# Side-chain swaps in a minibinder against ribosomal protein bS6

Target, bacterial small ribosomal subunit protein bS6: MERRSNGMNKYESIFIINPELGEEKRKEVIDKIKAVITSSGGNLLGLDEWGVRRLAYPVKGCEEGYYCFLNLEAIPAVIESLERNYRTIEEIIKYLSVRIEERKPKPKKIKPKRYRPRIKQEYGNRRYESRRYERR

Starting binder, 64 residues: ESLEELVRSLQDKLVYLNILAEQIVDFVREGNYKQALKSINSFIRVSRSAIFVAERIKRKIESQ

Backbone model:
Amino acid sequence: MERRSNGMNKYESIFIINPELGEEKRKEVIDKIKAVITSSGGNLLGLDEWGVRRLAYPVKGCEEGYYCFLNLEAIPAVIESLERNYRTIEEIIKYLSVRIEERKPKPKKIKPKRYRPRIKQEYGNRRYESRRYERR
Amino acid sequence: ESLEELVRSLQDKLVYLNILAEQIVDFVREGNYKQALKSINSFIRVSRSAIFVAERIKRKIESQ
Repeated sequence: MERRSNGMNKYESIFIINPELGEEKRKEVIDKIKAVITSSGGNLLGLDEWGVRRLAYPVKGCEEGYYCFLNLEAIPAVIESLERNYRTIEEIIKYLSVRIEERKPKPKKIKPKRYRPRIKQEYGNRRYESRRYERR
Repeated sequence: ESLEELVRSLQDKLVYLNILAEQIVDFVREGNYKQALKSINSFIRVSRSAIFVAERIKRKIESQ
């Protein structure tokens, strides 16, 4: 396809598994989460298991949790599916996902810079002389 | 995106940053510098994104 991301956004996500879960069942939970991402068309960039760590505050009677960190590229529908699975899997006691909004990369090398100065807000046009000054 | 959604996004990022900060401390104490660096890099990315979102909130309020 002409676009690699196809409208994809970058996300990071942490999910925390009940620390009393046995290793085999924990692996099954992790594998299911990976499968949700890939089968929904997301691109799993990495998954790190941080292991059992203390929670900042007790969650569902647990003072510890098995932390998993992942990052991915996905359209919003994939992250919604991922979080739906987080909510329905009983062994996952807590989760949080965030979108990583990034500034556009540097200007095109061949094309001119943006059509107007970086002062796009009405606020920045109060001092046209300071616009020249700000251009450092 | 609505103003309410942007503000919620900012709040979620701050909660996420707090988790990362706690993990960075722990990884450094454990000598696990590989994971500490990964967590620091995540912290930097999320922080930059939070600033970007905050700027969008500011602009959205100013344009009302």

The site lies mainly on the target's strands. It combines nonpolar and aromatic residues (I14, W50, Y67, F69, L96, V98) with polar and charged ones (E12, S13, D48, R53, N71, R99), and continues into a loop from I100 to R103. From here on, target residues are marked "target" and all others belong to the binder.

Two binder helices cover the site. On helix 1, D12, K13, V15, Y16 and I19 lie over the patch around target I14, L96 and V98, while Q23 and F27 meet target W50 and R53. On helix 2, K38 pairs with target D48, S42 and R45 engage target E12, and S49, F52 and V53 follow the loop.

All structures and binding outcomes described here come from computation, and none has been measured. Each variant is made from, and compared with, the best design so far, called the parent.

1. The predicted interface for D12->K/R48->K/S49->A is far worse than the parent's. In the parent, D12 on helix 1 rests against target L96. On helix 2, R48 has no lasting partner, while S49 lies against target I100 and E101 and hydrogen-bonds to the latter. The variant cannot be placed reliably on the target, and this result alone does not show which swap is responsible. The starting design remains the parent.

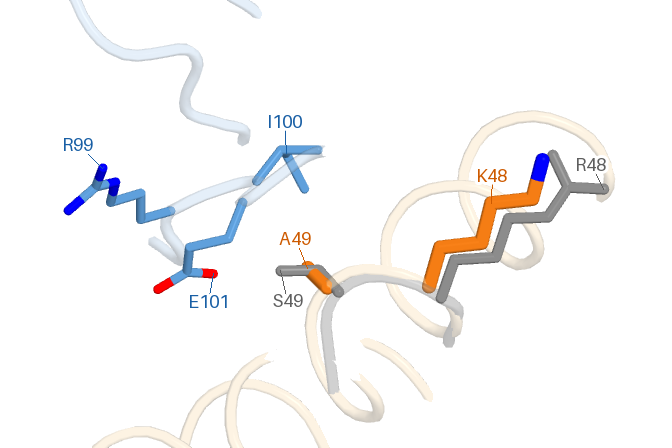
S49->A and R48->K, overlaid on the parent's pose with target R99, I100 and E101; old side chains are gray, new ones orange and target residues blue. Each close-up shows one of several predicted models, with close polar atoms joined by dashes; the text follows the consensus of the predictions, so the two can differ.

2. Adding D12->K alone is expected to make binding much weaker. Again no dependable pose emerges, so this swap would be enough to account for the loss in variant 1. The aspartate's contact with target L96 does not explain so large an effect, although a change from negative to positive charge may be unwelcome against a target rich in lysine and arginine. The swap is dropped.

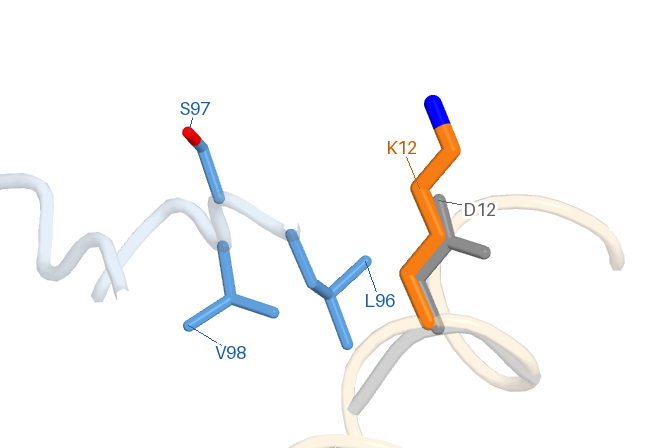
D12->K, overlaid on the parent's pose with target L96, S97 and V98.

3. Y16->V/Q23->L/R45->W is predicted to be affinity-reducing. V16 still touches target I14, L96 and V98, but loses the tyrosine's contacts with target E12 and S13, including the hydrogen bond to the glutamate. L23 stays on target W50 and trades target R53 for target F69. W45 gives up the salt bridge to target E12 and lies against target I100 and E102, while I19 gains target Y67. The new packing apparently fails to repay the losses, though the swaps cannot be judged separately. None is kept.

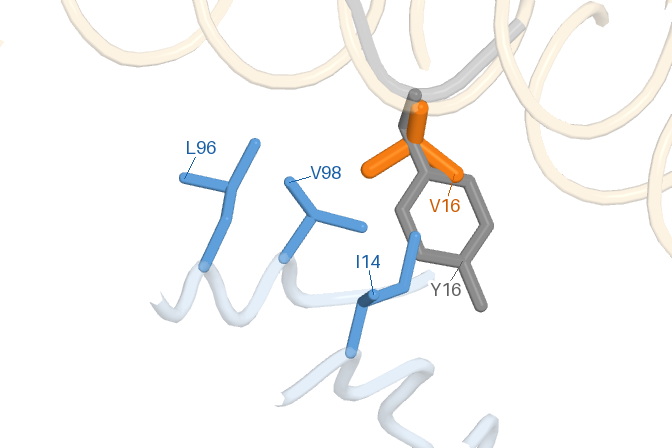
Y16->V with target I14, L96 and V98, the parent overlaid on the variant's pose.

4. According to the prediction, the Y16->F variant binds better than the parent. Removing the hydroxyl ends the hydrogen bond to target E12, but the ring keeps its packing against target E12, S13, I14, L96 and V98 and adds target F69. S49 also gains a hydrogen bond to the backbone of target R99. A plain aromatic ring probably suits this largely nonpolar patch because burying a hydroxyl can cost more than its hydrogen bond returns. This variant becomes the parent.

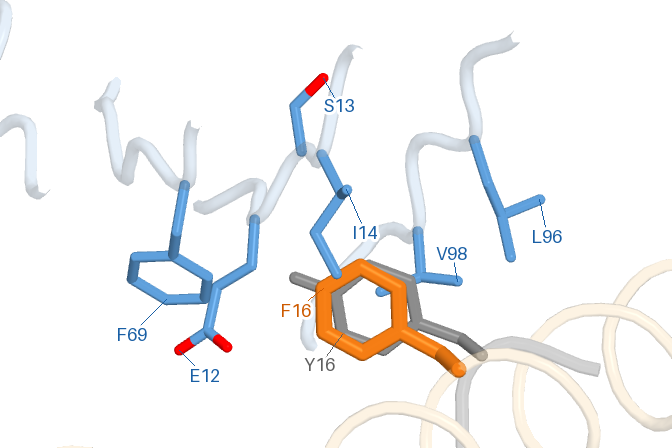
Y16->F with target E12, S13, I14, F69, L96 and V98.

5. The K13->W variant is predicted to perform far worse than the parent. On helix 1, K13 lies against target V98, hydrogen-bonds to the backbone of target R99 and forms a salt bridge with target E101. Tryptophan touches target V98 and R99 but makes neither polar link. The binder shifts, and S49 loses its hydrogen bonds to the target R99 backbone and the target E101 side chain. Bulk seems a poor substitute for a flexible positive side chain here, and K13 stays.

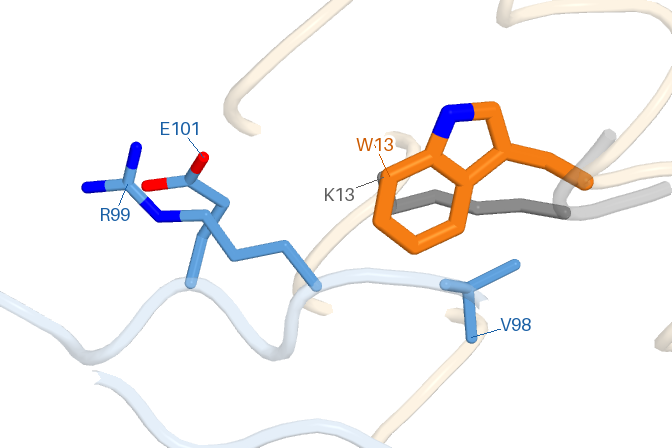
K13->W with target V98, R99 and E101.

6. F16->P/Q35->D/E55->R greatly weakens predicted binding. The binder adopts a different pose, in which P16 reaches only target I14 and W50. On helix 2, position 35 loses its glancing contact with target D48 and W50, and position 55 loses its salt bridge to target R103. Proline is a plausible cause, since it removes the aromatic ring and tends to disrupt helices, but its effect is not isolated. The parent is unchanged.

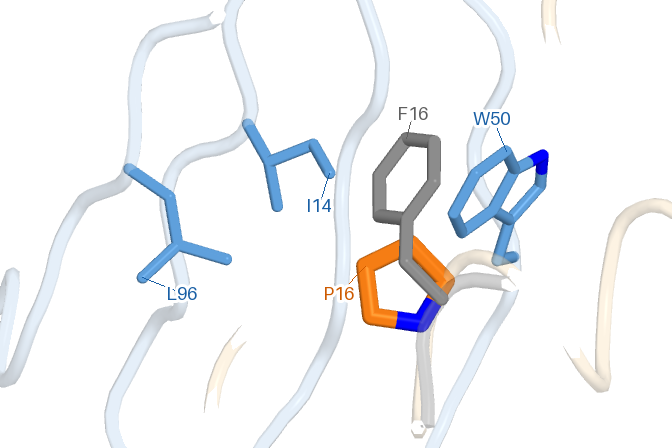
F16->P with target I14, W50 and L96, the parent overlaid on the variant's pose.

7. The computed interface for Q35->H is about as good as the parent's. Glutamine only grazes target D48 and W50, whereas histidine settles against the tryptophan. As the pose shifts, Q23 gains target Y67 and F52 gains target E102, but L20 leaves target W50 and D26 loses its salt bridge to target R53. The gains and losses may cancel, and the swap is not carried forward.

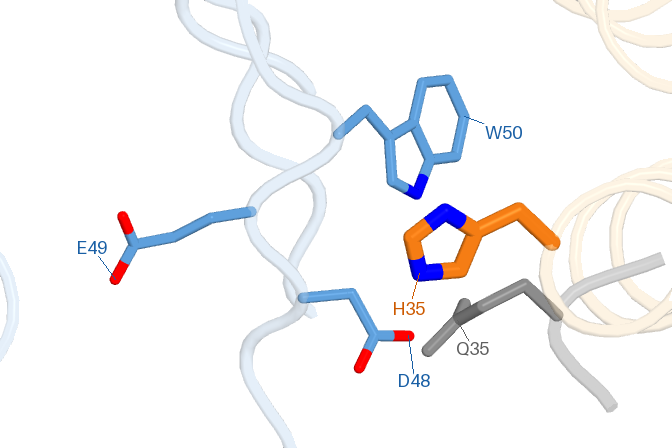
Q35->H with target D48, E49 and W50.

8. Adding D12->K to the parent that carries F16 is expected to make binding much weaker. D12 sits against target L96 in this parent too, and the lysine variant has no well-defined placement. Phenylalanine at position 16 evidently does not offset the swap, which is discarded.

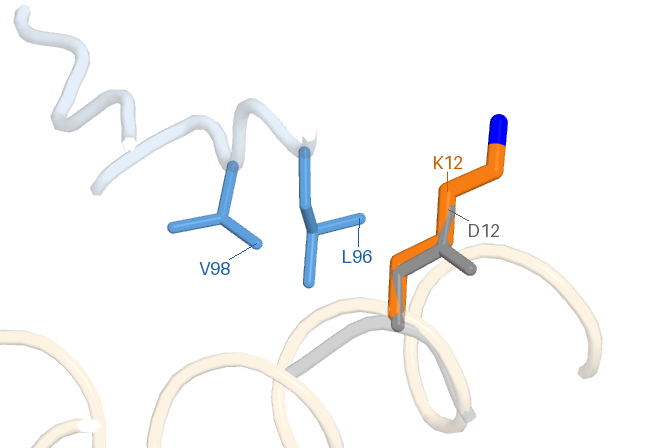
D12->K, overlaid on the parent's pose with target L96 and V98.

9. R45->N is predicted to be strongly affinity-reducing. Arginine reaches from helix 2 to form a salt bridge with target E12, and with the short, neutral asparagine the pose becomes uncertain. The bridge is probably an important anchor. Variant 3 also lacks it and suffers less, perhaps because its tryptophan finds other packing, though its other swaps cloud the comparison. R45 stays.

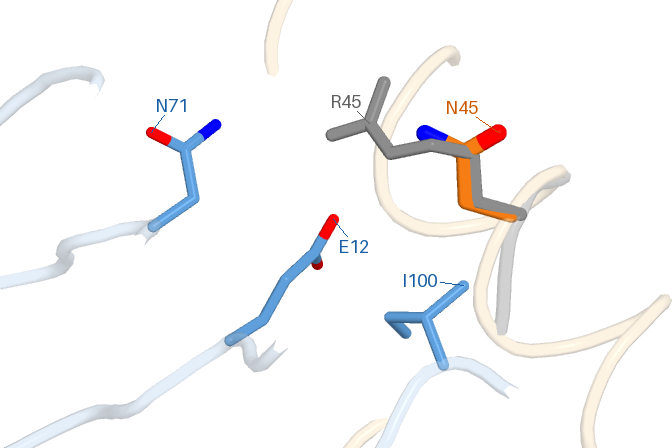
R45->N, overlaid on the parent's pose with target E12, N71 and I100.

10. S49->A improves predicted binding. Alanine gives up the serine's hydrogen bonds to target R99 and E101 but stays packed against target I100 and E101. Elsewhere, Q35 now packs against target D48, and V53 against target E101. Alanine favors helices and is easier to bury than serine, which may outweigh the lost bonds. In variant 1, any such benefit was presumably masked by D12->K. The new parent carries F16 and A49.

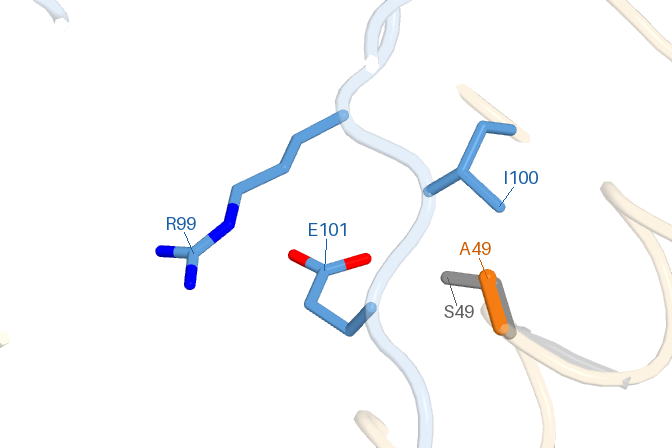
S49->A with target R99, I100 and E101.

11. According to the prediction, D12->K made alongside F16 and A49 binds far worse than the parent. The aspartate again lies on target L96, and lysine again leaves the binder without a reliable pose. The same result in three backgrounds suggests that the penalty belongs to the swap itself. D12 is retained.

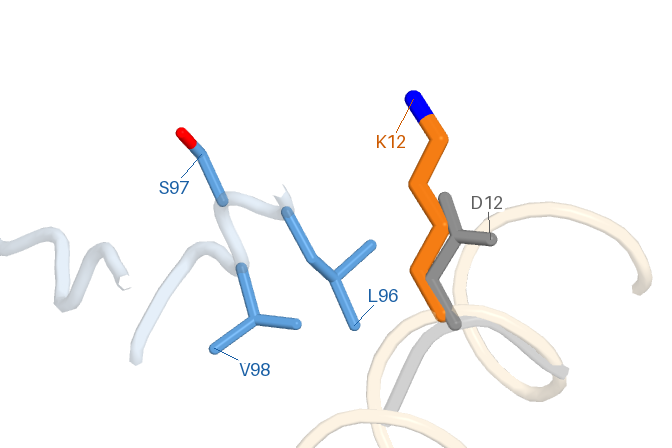
D12->K, overlaid on the parent's pose with target L96, S97 and V98.

12. The S39->T variant is modelled as performing far worse than the parent. Both side chains at this helix 2 position only brush target W50, yet the binder docks differently. The local contacts do not explain the loss, although threonine's branched side chain may fit the helix less well. The swap is dropped.

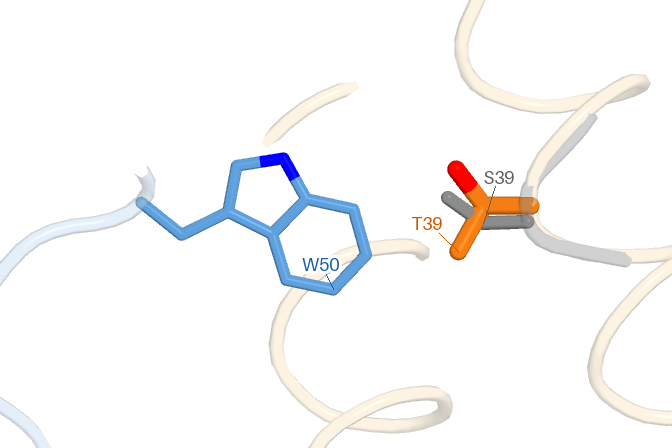
S39->T with target W50, the parent overlaid on the variant's pose.

13. Q23->A/Q35->M/F52->Y improves computed binding. A23 keeps the contact with target W50 but gives up the packing and hydrogen bond with target R53. M35 lies against target D48, as glutamine does in the parent. Y52 keeps target E101 and R103 and adds target E102. Alanine and methionine are good helix formers, and a tyrosine hydroxyl may suit the charged loop, but no single swap can take the credit. All three enter the parent.

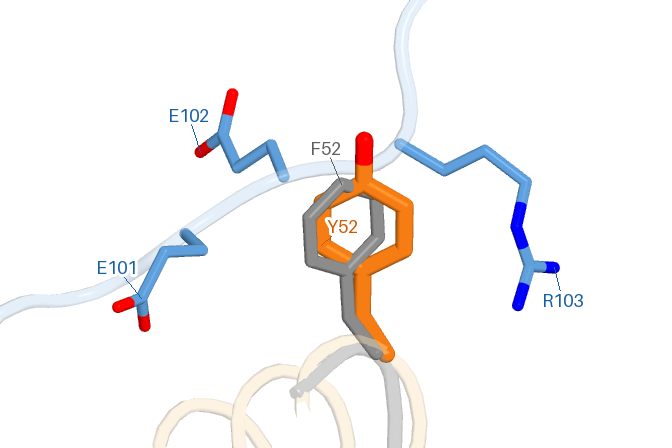
F52->Y with target E101, E102 and R103.

14. The predicted interface for E22->N/V46->E/Y52->H is far worse than the parent's. N22 loses a marginal contact with target R53, and H52 no longer holds the loop. On helix 2, V46 lightly touches target E12, V98 and I100, whereas glutamate puts a negative charge close to target E12. K13 also loses target V98 and its salt bridge to target E101, and S42 leaves target F69. Charge repulsion and lost loop packing could both contribute, and none of the swaps is kept.

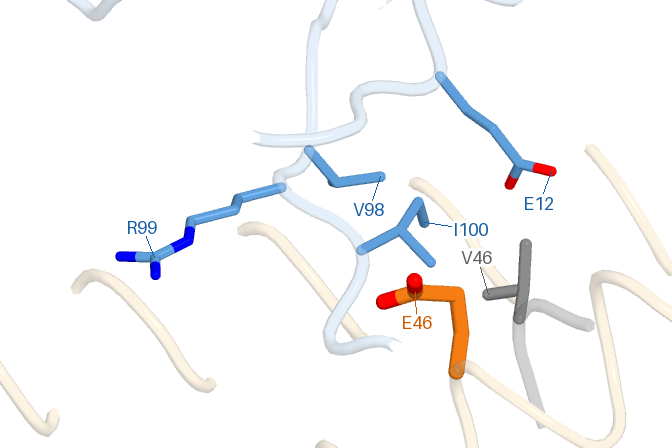
V46->E with target E12, V98, R99 and I100.

15. Adding V15->F is expected to make binding much weaker. Valine on helix 1 sits against target L96, while phenylalanine lies among target L55, A56, Y57, V59 and K94 in a shifted pose. M35 gains target W50 and R45 gains target I100, but D12 leaves target L96, and K13 loses target V98 and its hydrogen bond to the target R99 backbone. The larger ring seems to win its contacts by drawing helix 1 off this strand. V15 stays.

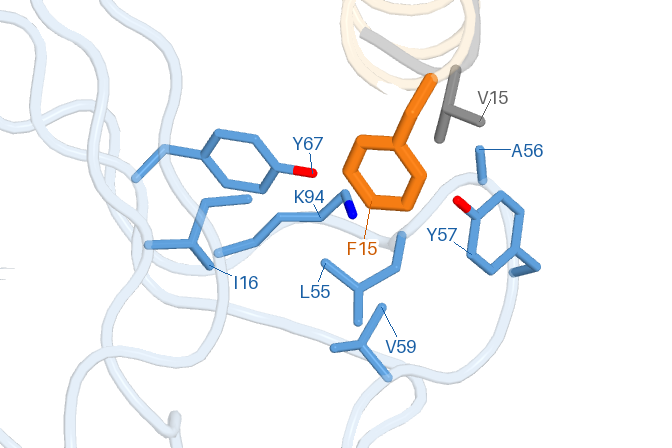
V15->F with target I16, L55, A56, Y57, V59, Y67 and K94, the parent overlaid on the variant's pose.

16. E55->A is predicted to be roughly affinity-neutral. The salt bridge to target R103 disappears, and Y52 loses its contact with target E102. Both lie at the end of the site, where competition from water may leave them little net value. The parent keeps E55.

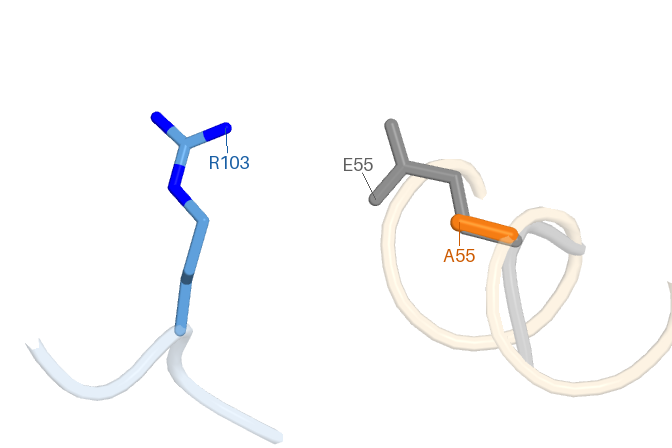
E55->A with target R103.

17. According to the prediction, the K38->E variant binds about as well as the parent. The salt bridge from helix 2 to target D48 gives way to neighboring negative charges. These contacts would suggest a penalty and do not explain the result, though the side chains may be exposed enough for water to screen them. The swap is not adopted.

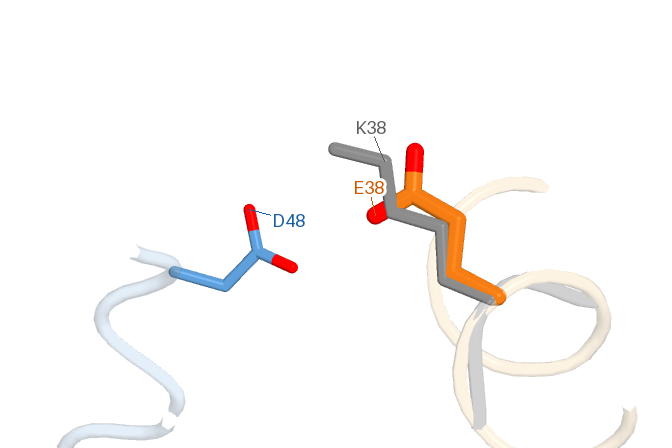
K38->E with target D48, the parent overlaid on the variant's pose.

The best design is variant 13, which differs from the start by Y16->F/Q23->A/Q35->M/S49->A/F52->Y. Its predicted binding is far better than that of the starting design, and its interface is modelled with confidence.

Final binder: ESLEELVRSLQDKLVFLNILAEAIVDFVREGNYKMALKSINSFIRVSRAAIYVAERIKRKIESQ

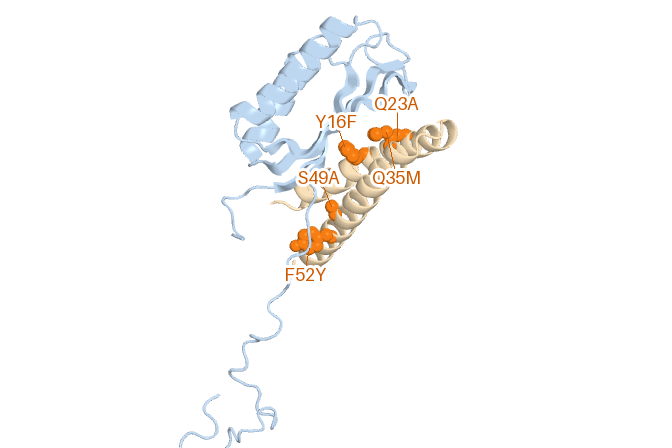
The whole final complex, with the target pale blue, the binder pale orange and the side chains that differ from the start shown as orange spheres.

For this target, the predictions favor a nonpolar center held in register by selected polar contacts. Position 16 does best with phenylalanine, spanning target I14, F69, L96 and V98, and position 49 prefers alanine to serine against target I100 and E101. Long, positive side chains are favored at positions 13 and 45, where they pair with target E101 and E12 respectively. In the best design, I19, L20, A23 and F27 form a nonpolar surface against target W50, M35 meets target D48 and Y52 lies along the loop, although A23, M35 and Y52 are supported only as a set. The salt bridges from positions 38 and 55 appear dispensable.

The predictions disfavor lysine in place of D12, large aromatic side chains at 13 or 15, threonine at 39 and asparagine at 45. Proline or valine at 16, glutamate at 46 and histidine at 52 are also suspect, but appear only alongside other swaps. Gaining contacts is a poor guide on its own: both single swaps that improve predicted binding remove a hydroxyl and its hydrogen bonds while preserving the packing already in place.